Researcher: The target is a DUF4250 domain-containing protein, possibly just one domain of it, with this sequence: MNSYVPLGDPYILLSWLNMKLRDECKDLEQLCERYDLSEQTICDMVGAIGYVYEKQRNRFISKDADGE

The starting design is a 93-residue minibinder: GRTEEALEAFRRAREILERYYGSFDEEFEEEIDELEENIDELSEDDIEDLEILAEAAERPGLSEEERELIFSMFMGFVIRNLPEIRRRRAARQ

Predicted complex (target, then binder):
């Protein structure tokens, strides 16, 4: 099964998310629908290590990046 | 970009995965070496992806499933980026 979702570690999840968003999914909604995930749950997990979803780039980026 | 940071991240991830799985397949080791030699061709987004992957590989207490996934993502990273690197190298003549 290639549908294993790495919910056990936020760094693994982050790496997996950005790869799927680049390669398979046009946005986070589609990713969550395809893999039957709660958007809030995954955003909370990667948010805990300092990452947020940026829609324009379709990827999670560091909160420490200057967004102003 | 960030060539030194990218190279360091790539080598960290490679070393950890070799520890878990032994040496890579001979054919794939040549591809890994080629990507490493041309790490300066990666985009900044690809470099960040590599750094996150290296961070993931360094996590303590990884399950076998997590290790297998990280390995798969590293292999996917190499396979995805190598054709672009080859095109850029050919253009430089």
């Amino acid at each position: 099964m290639n549908s294993y979702v790495p919910l056990g570690d936020p760094y693994i999840l982050l790496s997996w998310l950005n790869m799927k968003l680049r390669d398979e999914c046009k946005d986070l909604e589609q990713l969550c629908e395809r893999y039957d995930l709660s958007e809030q749950t995954i955003c909370d997990m990667v948010g805990a290590i300092g990452y947020v979803y940026e829609k324009q780039r379709n990827r999670f980026i560091s909160k420490d990046a200057d967004g102003e | 970009g960030r060539t030194e940071e990218a190279l360091e991240a790539f080598r960290r991830a490679r070393e950890i995965l070799e520890r878990y799985y032994g040496s890579f397949d001979e054919e794939f080791e040549e591809e890994i070496d080629e990507l490493e030699e041309n790490i300066d061709e990666l985009s900044e987004d690809d470099i960040e992806d590599l750094e996150i992957l290296a961070e993931a590989a360094e996590r303590p207490g990884l399950s076998e499933e997590e290790r297998e996934l990280i390995f798969s993502m590293f292999m996917g990273f190499v396979i995805r980026n190598l054709p672009e690197i080859r095109r850029r190298r050919a253009a430089r003549q």

What does the site look like?

Modeller: Every structure and binding outcome here is predicted from modelled complexes, not measured. The target offers a largely nonpolar surface, including Tyr4, Pro6, Tyr11, Ile12, Leu14, Trp16 and Met19, alongside charged Asp9, Arg22, Arg57 and Arg59. The binder meets it mainly through helices 3 and 4.

Researcher: How would you categorise the binder variant Ile52→Phe with Arg59→Tyr?

Modeller: As strongly affinity-reducing, in the prediction. Binder Ile52, in helix 3, rests against target Leu14 and Ser15, while the binder's loop residue Arg59 forms a salt bridge with target Asp9. The variant cannot be placed reliably, so I can only infer that phenylalanine fits poorly or the positive charge is missed. The starting design remains our reference, the best so far.

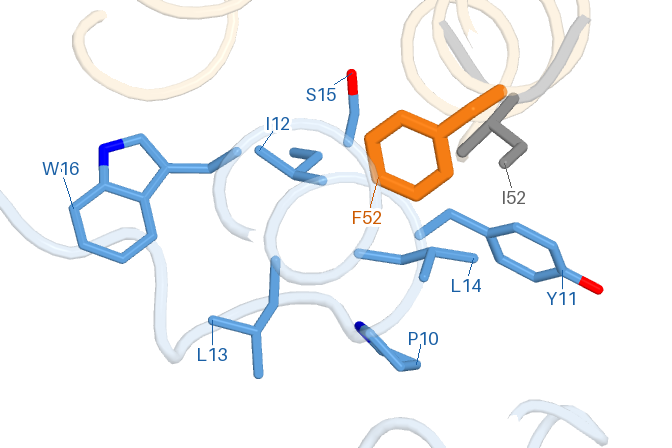
Ile52→Phe laid onto the earlier design's pose, with the old side chain gray, the new one orange, and target residues including Leu14 and Ser15 blue. Only one of the repeated predictions is pictured each time, with dashes for its possible hydrogen bonds; a bond that most other predictions lack is treated as absent in the text.

Researcher: Were the binder to carry Asp45→Tyr, Ile52→Thr and Glu66→Lys, how would it fare?

Modeller: Likely far worse than the reference, with no dependable binding arrangement predicted. Tyrosine cannot reproduce binder Asp45's salt bridges to target Arg57 and Arg59. Threonine offers target Leu14 less nonpolar surface, and lysine reverses a charge beside target Ile12. Any of these could contribute.

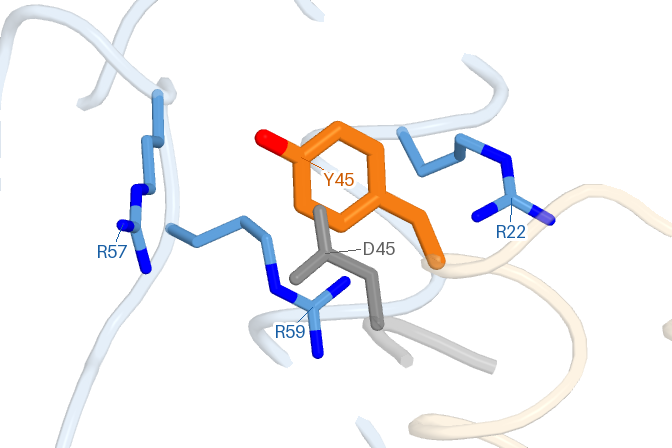
Asp45→Tyr with target Arg22, Arg57 and Arg59.

Researcher: Is Asp49→Thr with Glu55→Asp and Glu65→Ile an upgrade?

Modeller: No, a large predicted downgrade. In the reference, binder Asp49 pairs with target Arg59, while the glutamates lie against target Tyr11 and Tyr4, respectively. Removing that charge pair and reshaping the side chains beside the rings may both hurt, but the new contacts are too uncertain to describe.

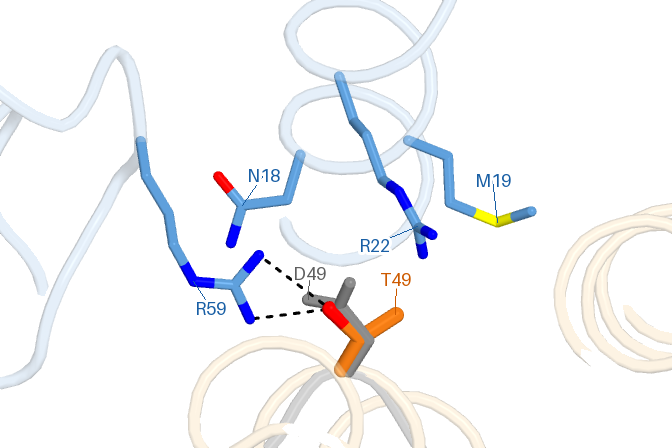
Asp49→Thr with target Asn18, Met19, Arg22 and Arg59.

Researcher: If the binder carried Glu55→Ile and Ile70→Val, would binding get stronger?

Modeller: Yes, it is predicted to strengthen. Position 55 in helix 3 still meets target Tyr11, and position 70 in helix 4 still meets target Ile12. Nonpolar isoleucine plausibly suits an aromatic ring better than glutamate does, though its effect cannot be separated from the valine's. Both replacements enter the reference.

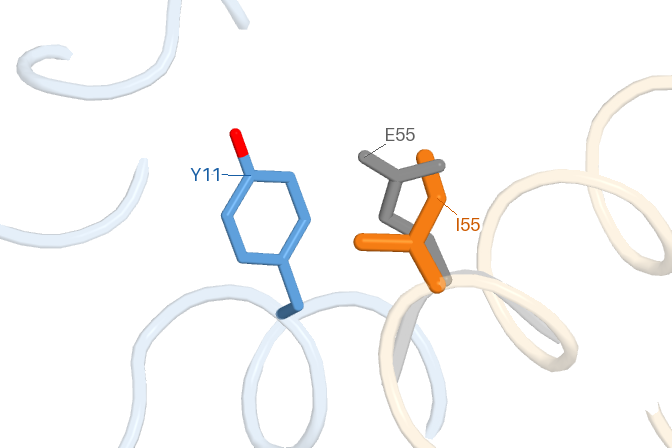
Glu55→Ile with target Tyr11.

Researcher: How do Ala56→Val and Glu65→Arg alter the interaction?

Modeller: The modelled interaction is diminished. Valine keeps alanine's contacts with target Tyr11 and Ile12, and arginine stays against target Tyr4. Elsewhere, however, binder Arg59 loses its packing against target Asp9, and binder Leu62 leaves target Ile12. The bulkier valine may push the neighbouring loop away.

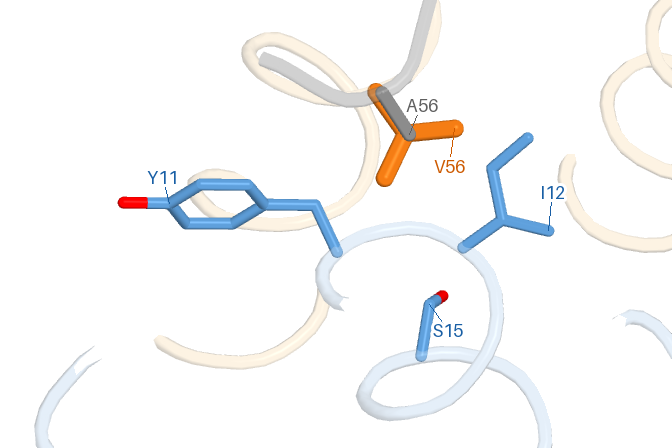
Ala56→Val with target Tyr11, Ile12 and Ser15.

Researcher: Would Glu66→His with Leu69→Met be expected to raise or lower binding?

Modeller: Lower it, most likely. Both sit in helix 4. Histidine keeps target Ile12, reaches Gly8 and hydrogen-bonds to Tyr4. Methionine retains leucine's contacts with target Tyr4 and Pro6 but loses Trp16. Perhaps branched leucine fills the space among those rings in a way the added hydrogen bond cannot make up for.

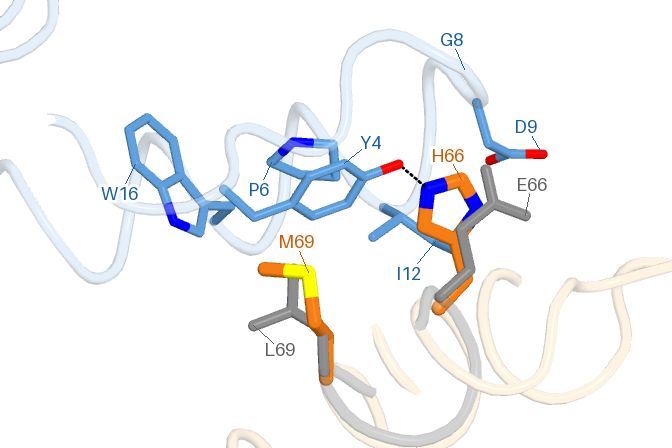
Glu66→His and Leu69→Met with target Tyr4, Pro6, Gly8, Ile12 and Trp16.

Researcher: What category do Glu66→Gly and Leu69→Asn fall into together?

Modeller: Sharply affinity-reducing, by prediction. Glycine only grazes target Ile12, and asparagine trades leucine's packing for faint contact with target Pro6 and Ile12. A polar amide probably suits this greasy patch poorly, and glycine may also loosen the helix.

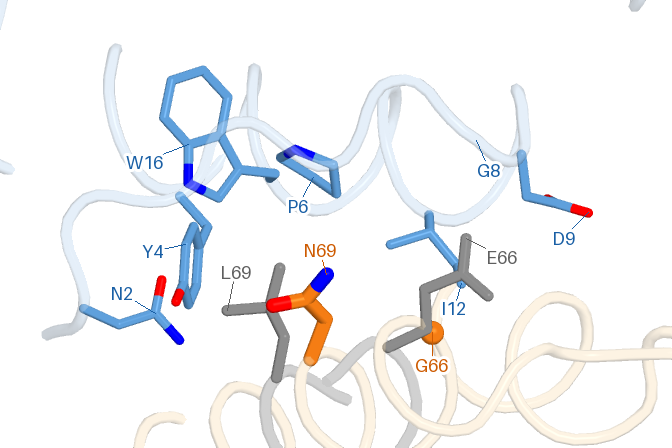
Leu69→Asn and Glu66→Gly with target Tyr4, Pro6, Ile12 and Trp16.

Researcher: How would a binder with Ile16→Ala and Ser43→Leu fare?

Modeller: Likely better than the reference, the predictions say. Neither position 16 in helix 1 nor position 43 in a loop touches the target consistently, before or after. Binder Glu48 gains a salt bridge to target Arg57, possibly through a small shift in the fold, but direct contacts do not explain the gain. Both replacements are carried forward.

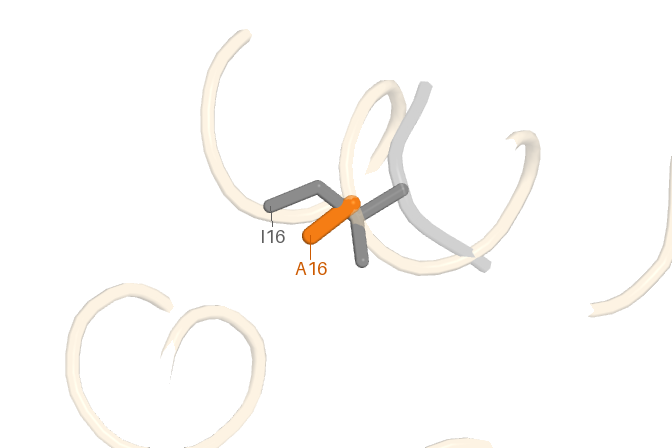
Ile16→Ala, with no target residue near enough to draw.

Researcher: Is Leu62→Phe with Glu65→Asp an upgrade?

Modeller: No, a computed downgrade. Loop position 62 still lies against target Ile12, and position 65 against target Tyr4. The unchanged partners leave the cause unclear, though a larger ring or a shorter acid might fit less comfortably.

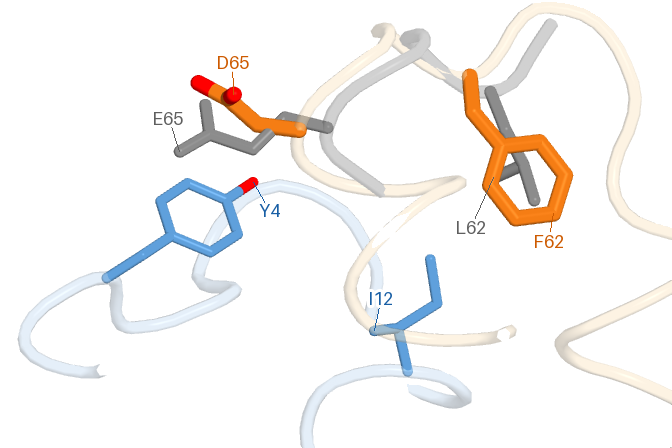
Leu62→Phe and Glu65→Asp with target Tyr4 and Ile12.

Researcher: With Asp49→Gln, Leu53→Thr and Met73→Phe, would binding get stronger?

Modeller: No, it is expected to weaken greatly. Binder Asp49 now bridges to target Arg22 and Arg59, whereas neutral glutamine makes only glancing contacts. Position 53 skims target Ser15 either way. Phenylalanine keeps methionine's partners, target Ser15, Trp16 and Met19, but binder Leu69 loses its contact with that tryptophan. Lost charge pairing and a rigid ring's poorer fit are both plausible causes.

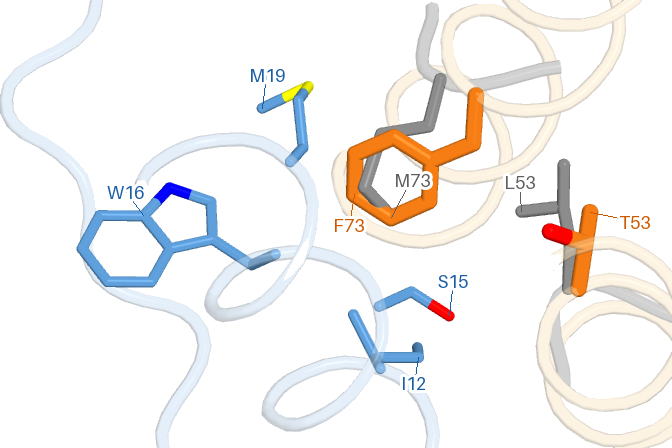
Met73→Phe and Leu53→Thr with target Ile12, Ser15, Trp16 and Met19.

Researcher: What do Arg59→His and Glu66→Pro in the binder do to the interaction?

Modeller: It is predicted to diminish. Histidine stays against target Asp9 and Tyr11, but a hydrogen bond replaces the salt bridge to Asp9. Proline contacts target Tyr4 instead of Ile12, and binder Glu48 parts from target Arg57. Weaker charge attraction may matter, as may proline's strain on helix 4.

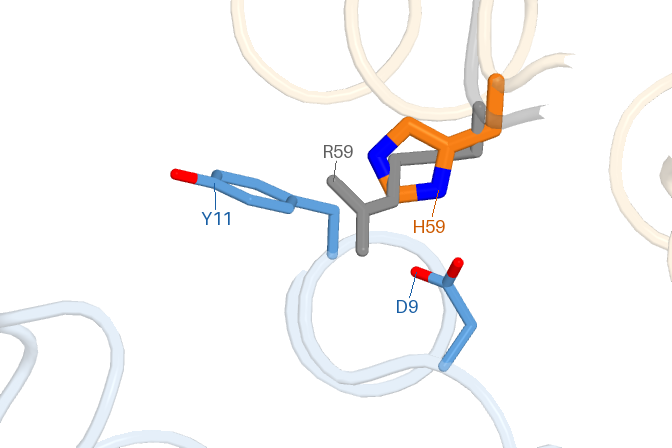
Binder Arg59→His with target Asp9 and Tyr11.

Researcher: Relative to the reference, should we expect Asp45→Ser and Arg80→Ala to raise or lower binding?

Modeller: Lower it, according to the prediction. Binder Asp45 forms a salt bridge with target Arg57 and a backbone hydrogen bond with target Arg59, while serine hardly reaches either. Binder Arg80, in helix 4, pairs with target Asp23 and lies against the like-charged Arg22, while alanine has no lasting contact. Any relief from repulsion seems outweighed by the lost interactions.

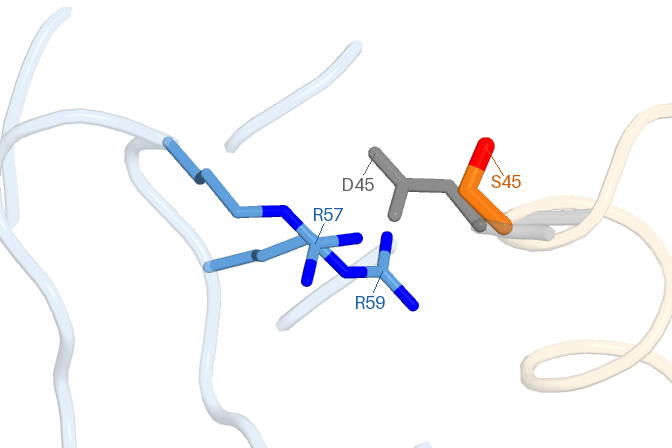
Asp45→Ser with target Arg57 and Arg59.

Researcher: Categorise Ala56→Ser with Met73→His and Arg80→Lys.

Modeller: Strongly affinity-reducing, as modelled. Serine hydrogen-bonds to the backbone of target Tyr11 but no longer packs against that residue. Histidine keeps methionine's partners and adds a hydrogen bond to target Ser15. Lysine keeps the bridge to target Asp23 but leaves Arg22. Burying polar groups means stripping away their water, a cost the new bonds may not repay.

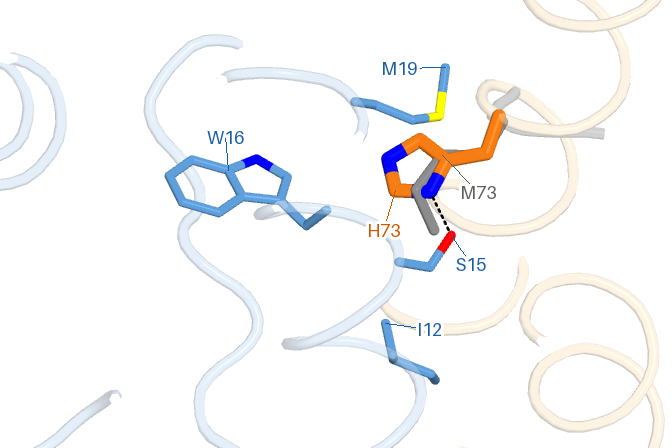
Met73→His with target Ile12, Ser15, Trp16 and Met19.

Researcher: Were the binder to carry Ala56→Leu, Met73→Glu and Arg80→Glu, how would it compare?

Modeller: Likely far worse than the reference, and no trustworthy complex is predicted. Leucine may crowd alanine's place by target Tyr11 and Ile12, and binder Glu73 would bring a charge against target Trp16 and Met19. An acid at position 80 might suit target Arg22, but could repel Asp23.

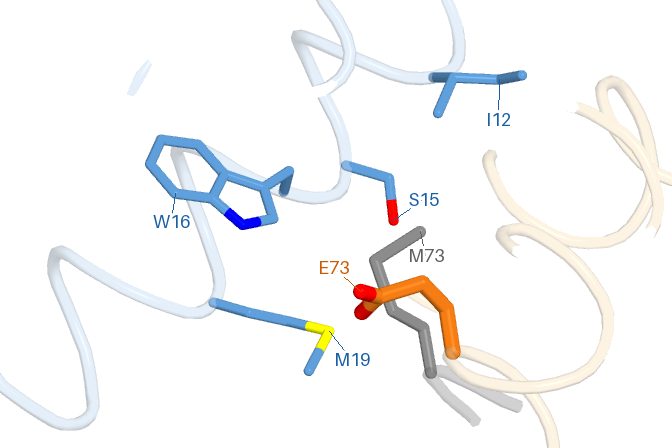
Met73→Glu with target Ile12, Ser15, Trp16 and Met19.

Researcher: Does Glu66→Arg with Met73→His count as an upgrade?

Modeller: No, a steep downgrade in predicted binding. Arginine touches target Gly8 as well as Ile12, and histidine again hydrogen-bonds to target Ser15. Yet binder Leu62 loses target Ile12, and binder Leu69 loses target Tyr4 and Trp16. The new contacts appear to come at the expense of nearby nonpolar packing.

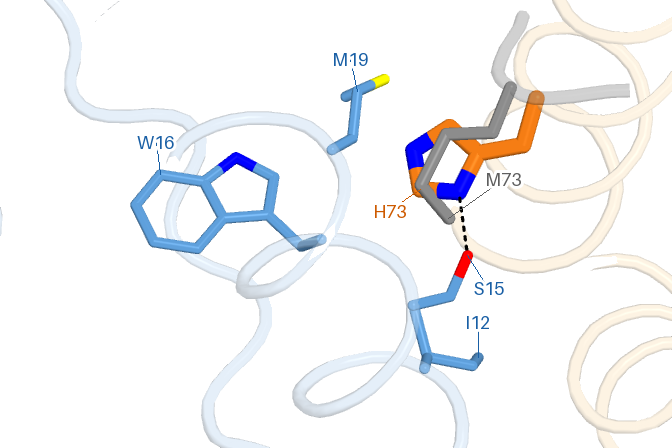
Met73→His shown with target Ile12, Ser15, Trp16 and Met19.

Researcher: If the binder had Glu48→Tyr and Leu62→Ile, would it bind more strongly?

Modeller: No, predicted binding weakens instead. Binder Glu48, in helix 3, forms salt bridges with target Arg57 and Arg59. Tyrosine exchanges them for packing against target Arg59 and a hydrogen bond to the backbone of target Phe60. Isoleucine keeps target Ile12, but binder Ala56 loses target Tyr11. The arginines may prefer an acid, though the loop replacement could also be responsible.

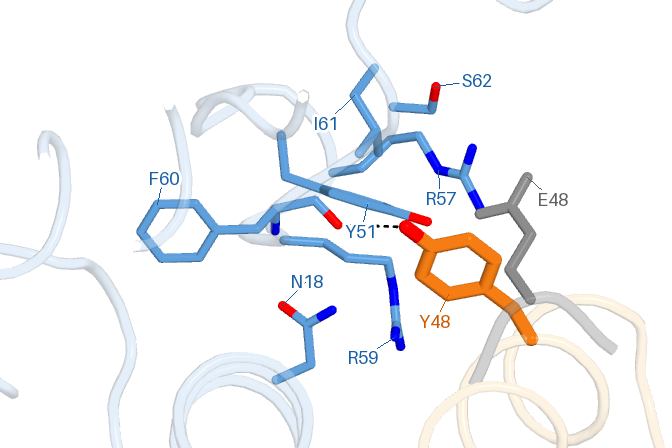
Glu48→Tyr with target Tyr51, Arg57, Arg59 and Phe60.

Researcher: State how Gly1→Ser, Phe10→Leu and Arg67→Tyr alter the interaction.

Modeller: The computed interaction is enhanced. These positions lie at the binder's amino terminus, in helix 1 and in helix 4, and none holds a steady target contact in either form. Binder Glu48 even loses its bridge to target Arg57. The contacts do not explain the gain, which might arise within the binder's own fold. This variant becomes the reference.

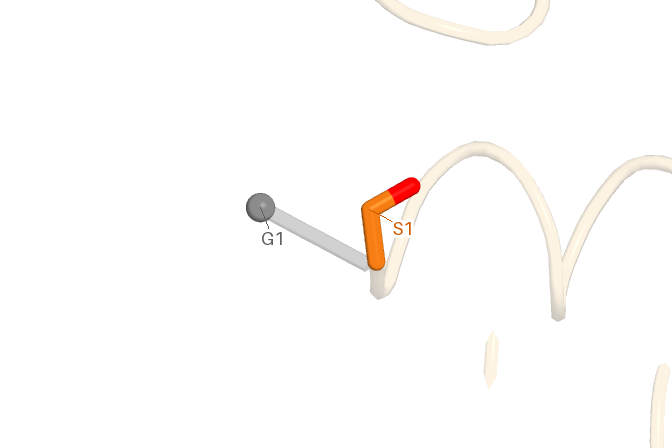
Gly1→Ser, with the old binder laid onto the new pose and no target residue close enough to draw.

Researcher: Would Glu8→Asp, Glu31→Leu and Ile47→Val be expected to raise or lower binding?

Modeller: Neither; predicted binding stays about the same. They sit in helices 1, 2 and 3, respectively, and neither the old nor the new side chains engage the target consistently. They are not carried forward.

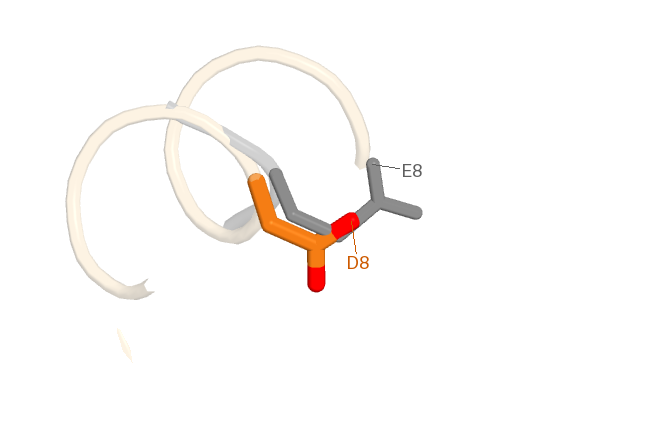
Glu8→Asp, with no target residue near enough to show.

Researcher: Which design comes out best overall?

Modeller: The one carrying Gly1→Ser, Phe10→Leu, Ile16→Ala, Ser43→Leu, Glu55→Ile, Arg67→Tyr and Ile70→Val. It is predicted to bind far better than the start, with a confidently modelled interface. Its sequence is: SRTEEALEALRRAREALERYYGSFDEEFEEEIDELEENIDELLEDDIEDLEILAIAAERPGLSEEEYELVFSMFMGFVIRNLPEIRRRRAARQ

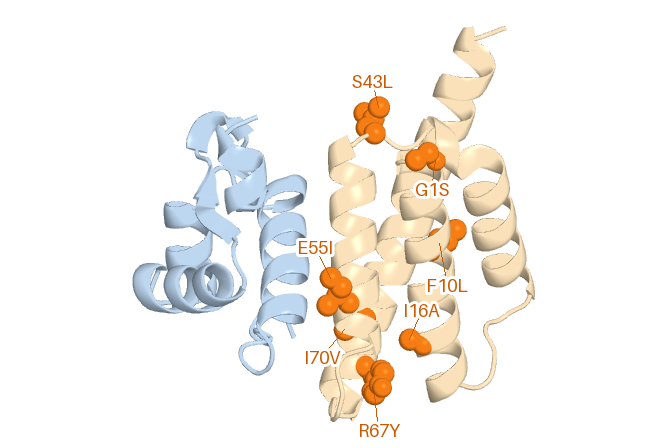
The whole final complex, with the target pale blue, the binder pale orange, and side chains that differ from the start as orange spheres.

Researcher: What does this target want from a binder?

Modeller: The predictions favor a closely fitted nonpolar centre with complementary charges around it. On helix 3, that means acids at binder positions 45, 48 and 49, facing the target's Arg22, Arg57 and Arg59. Further along, binder Ile52 meets target Leu14 and Tyr51, binder Ile55 meets target Tyr11, and the binder's small Ala56 fits against target Tyr11 and Ile12. In the loop, binder Arg59 supplies a positive charge for target Asp9.

Binder Leu62, Glu66 and Val70 cover target Ile12, and binder Glu65 lies against target Tyr4. Leucine is favored at position 69, against target Tyr4, Pro6 and Trp16, and flexible, nonpolar methionine at 73, against target Ser15, Trp16 and Met19. Binder Arg80 stays beside target Arg22 despite their like charges, though the final design lacks its bridge to target Asp23.

The predictions disfavor variants that remove the acids facing the arginines, enlarge Ala56, or put polar groups at 52, 69 or 73, even where a hydrogen bond is gained. Positions outside the interface are also worth varying. Because every variant combines replacements, each single-position preference remains an inference.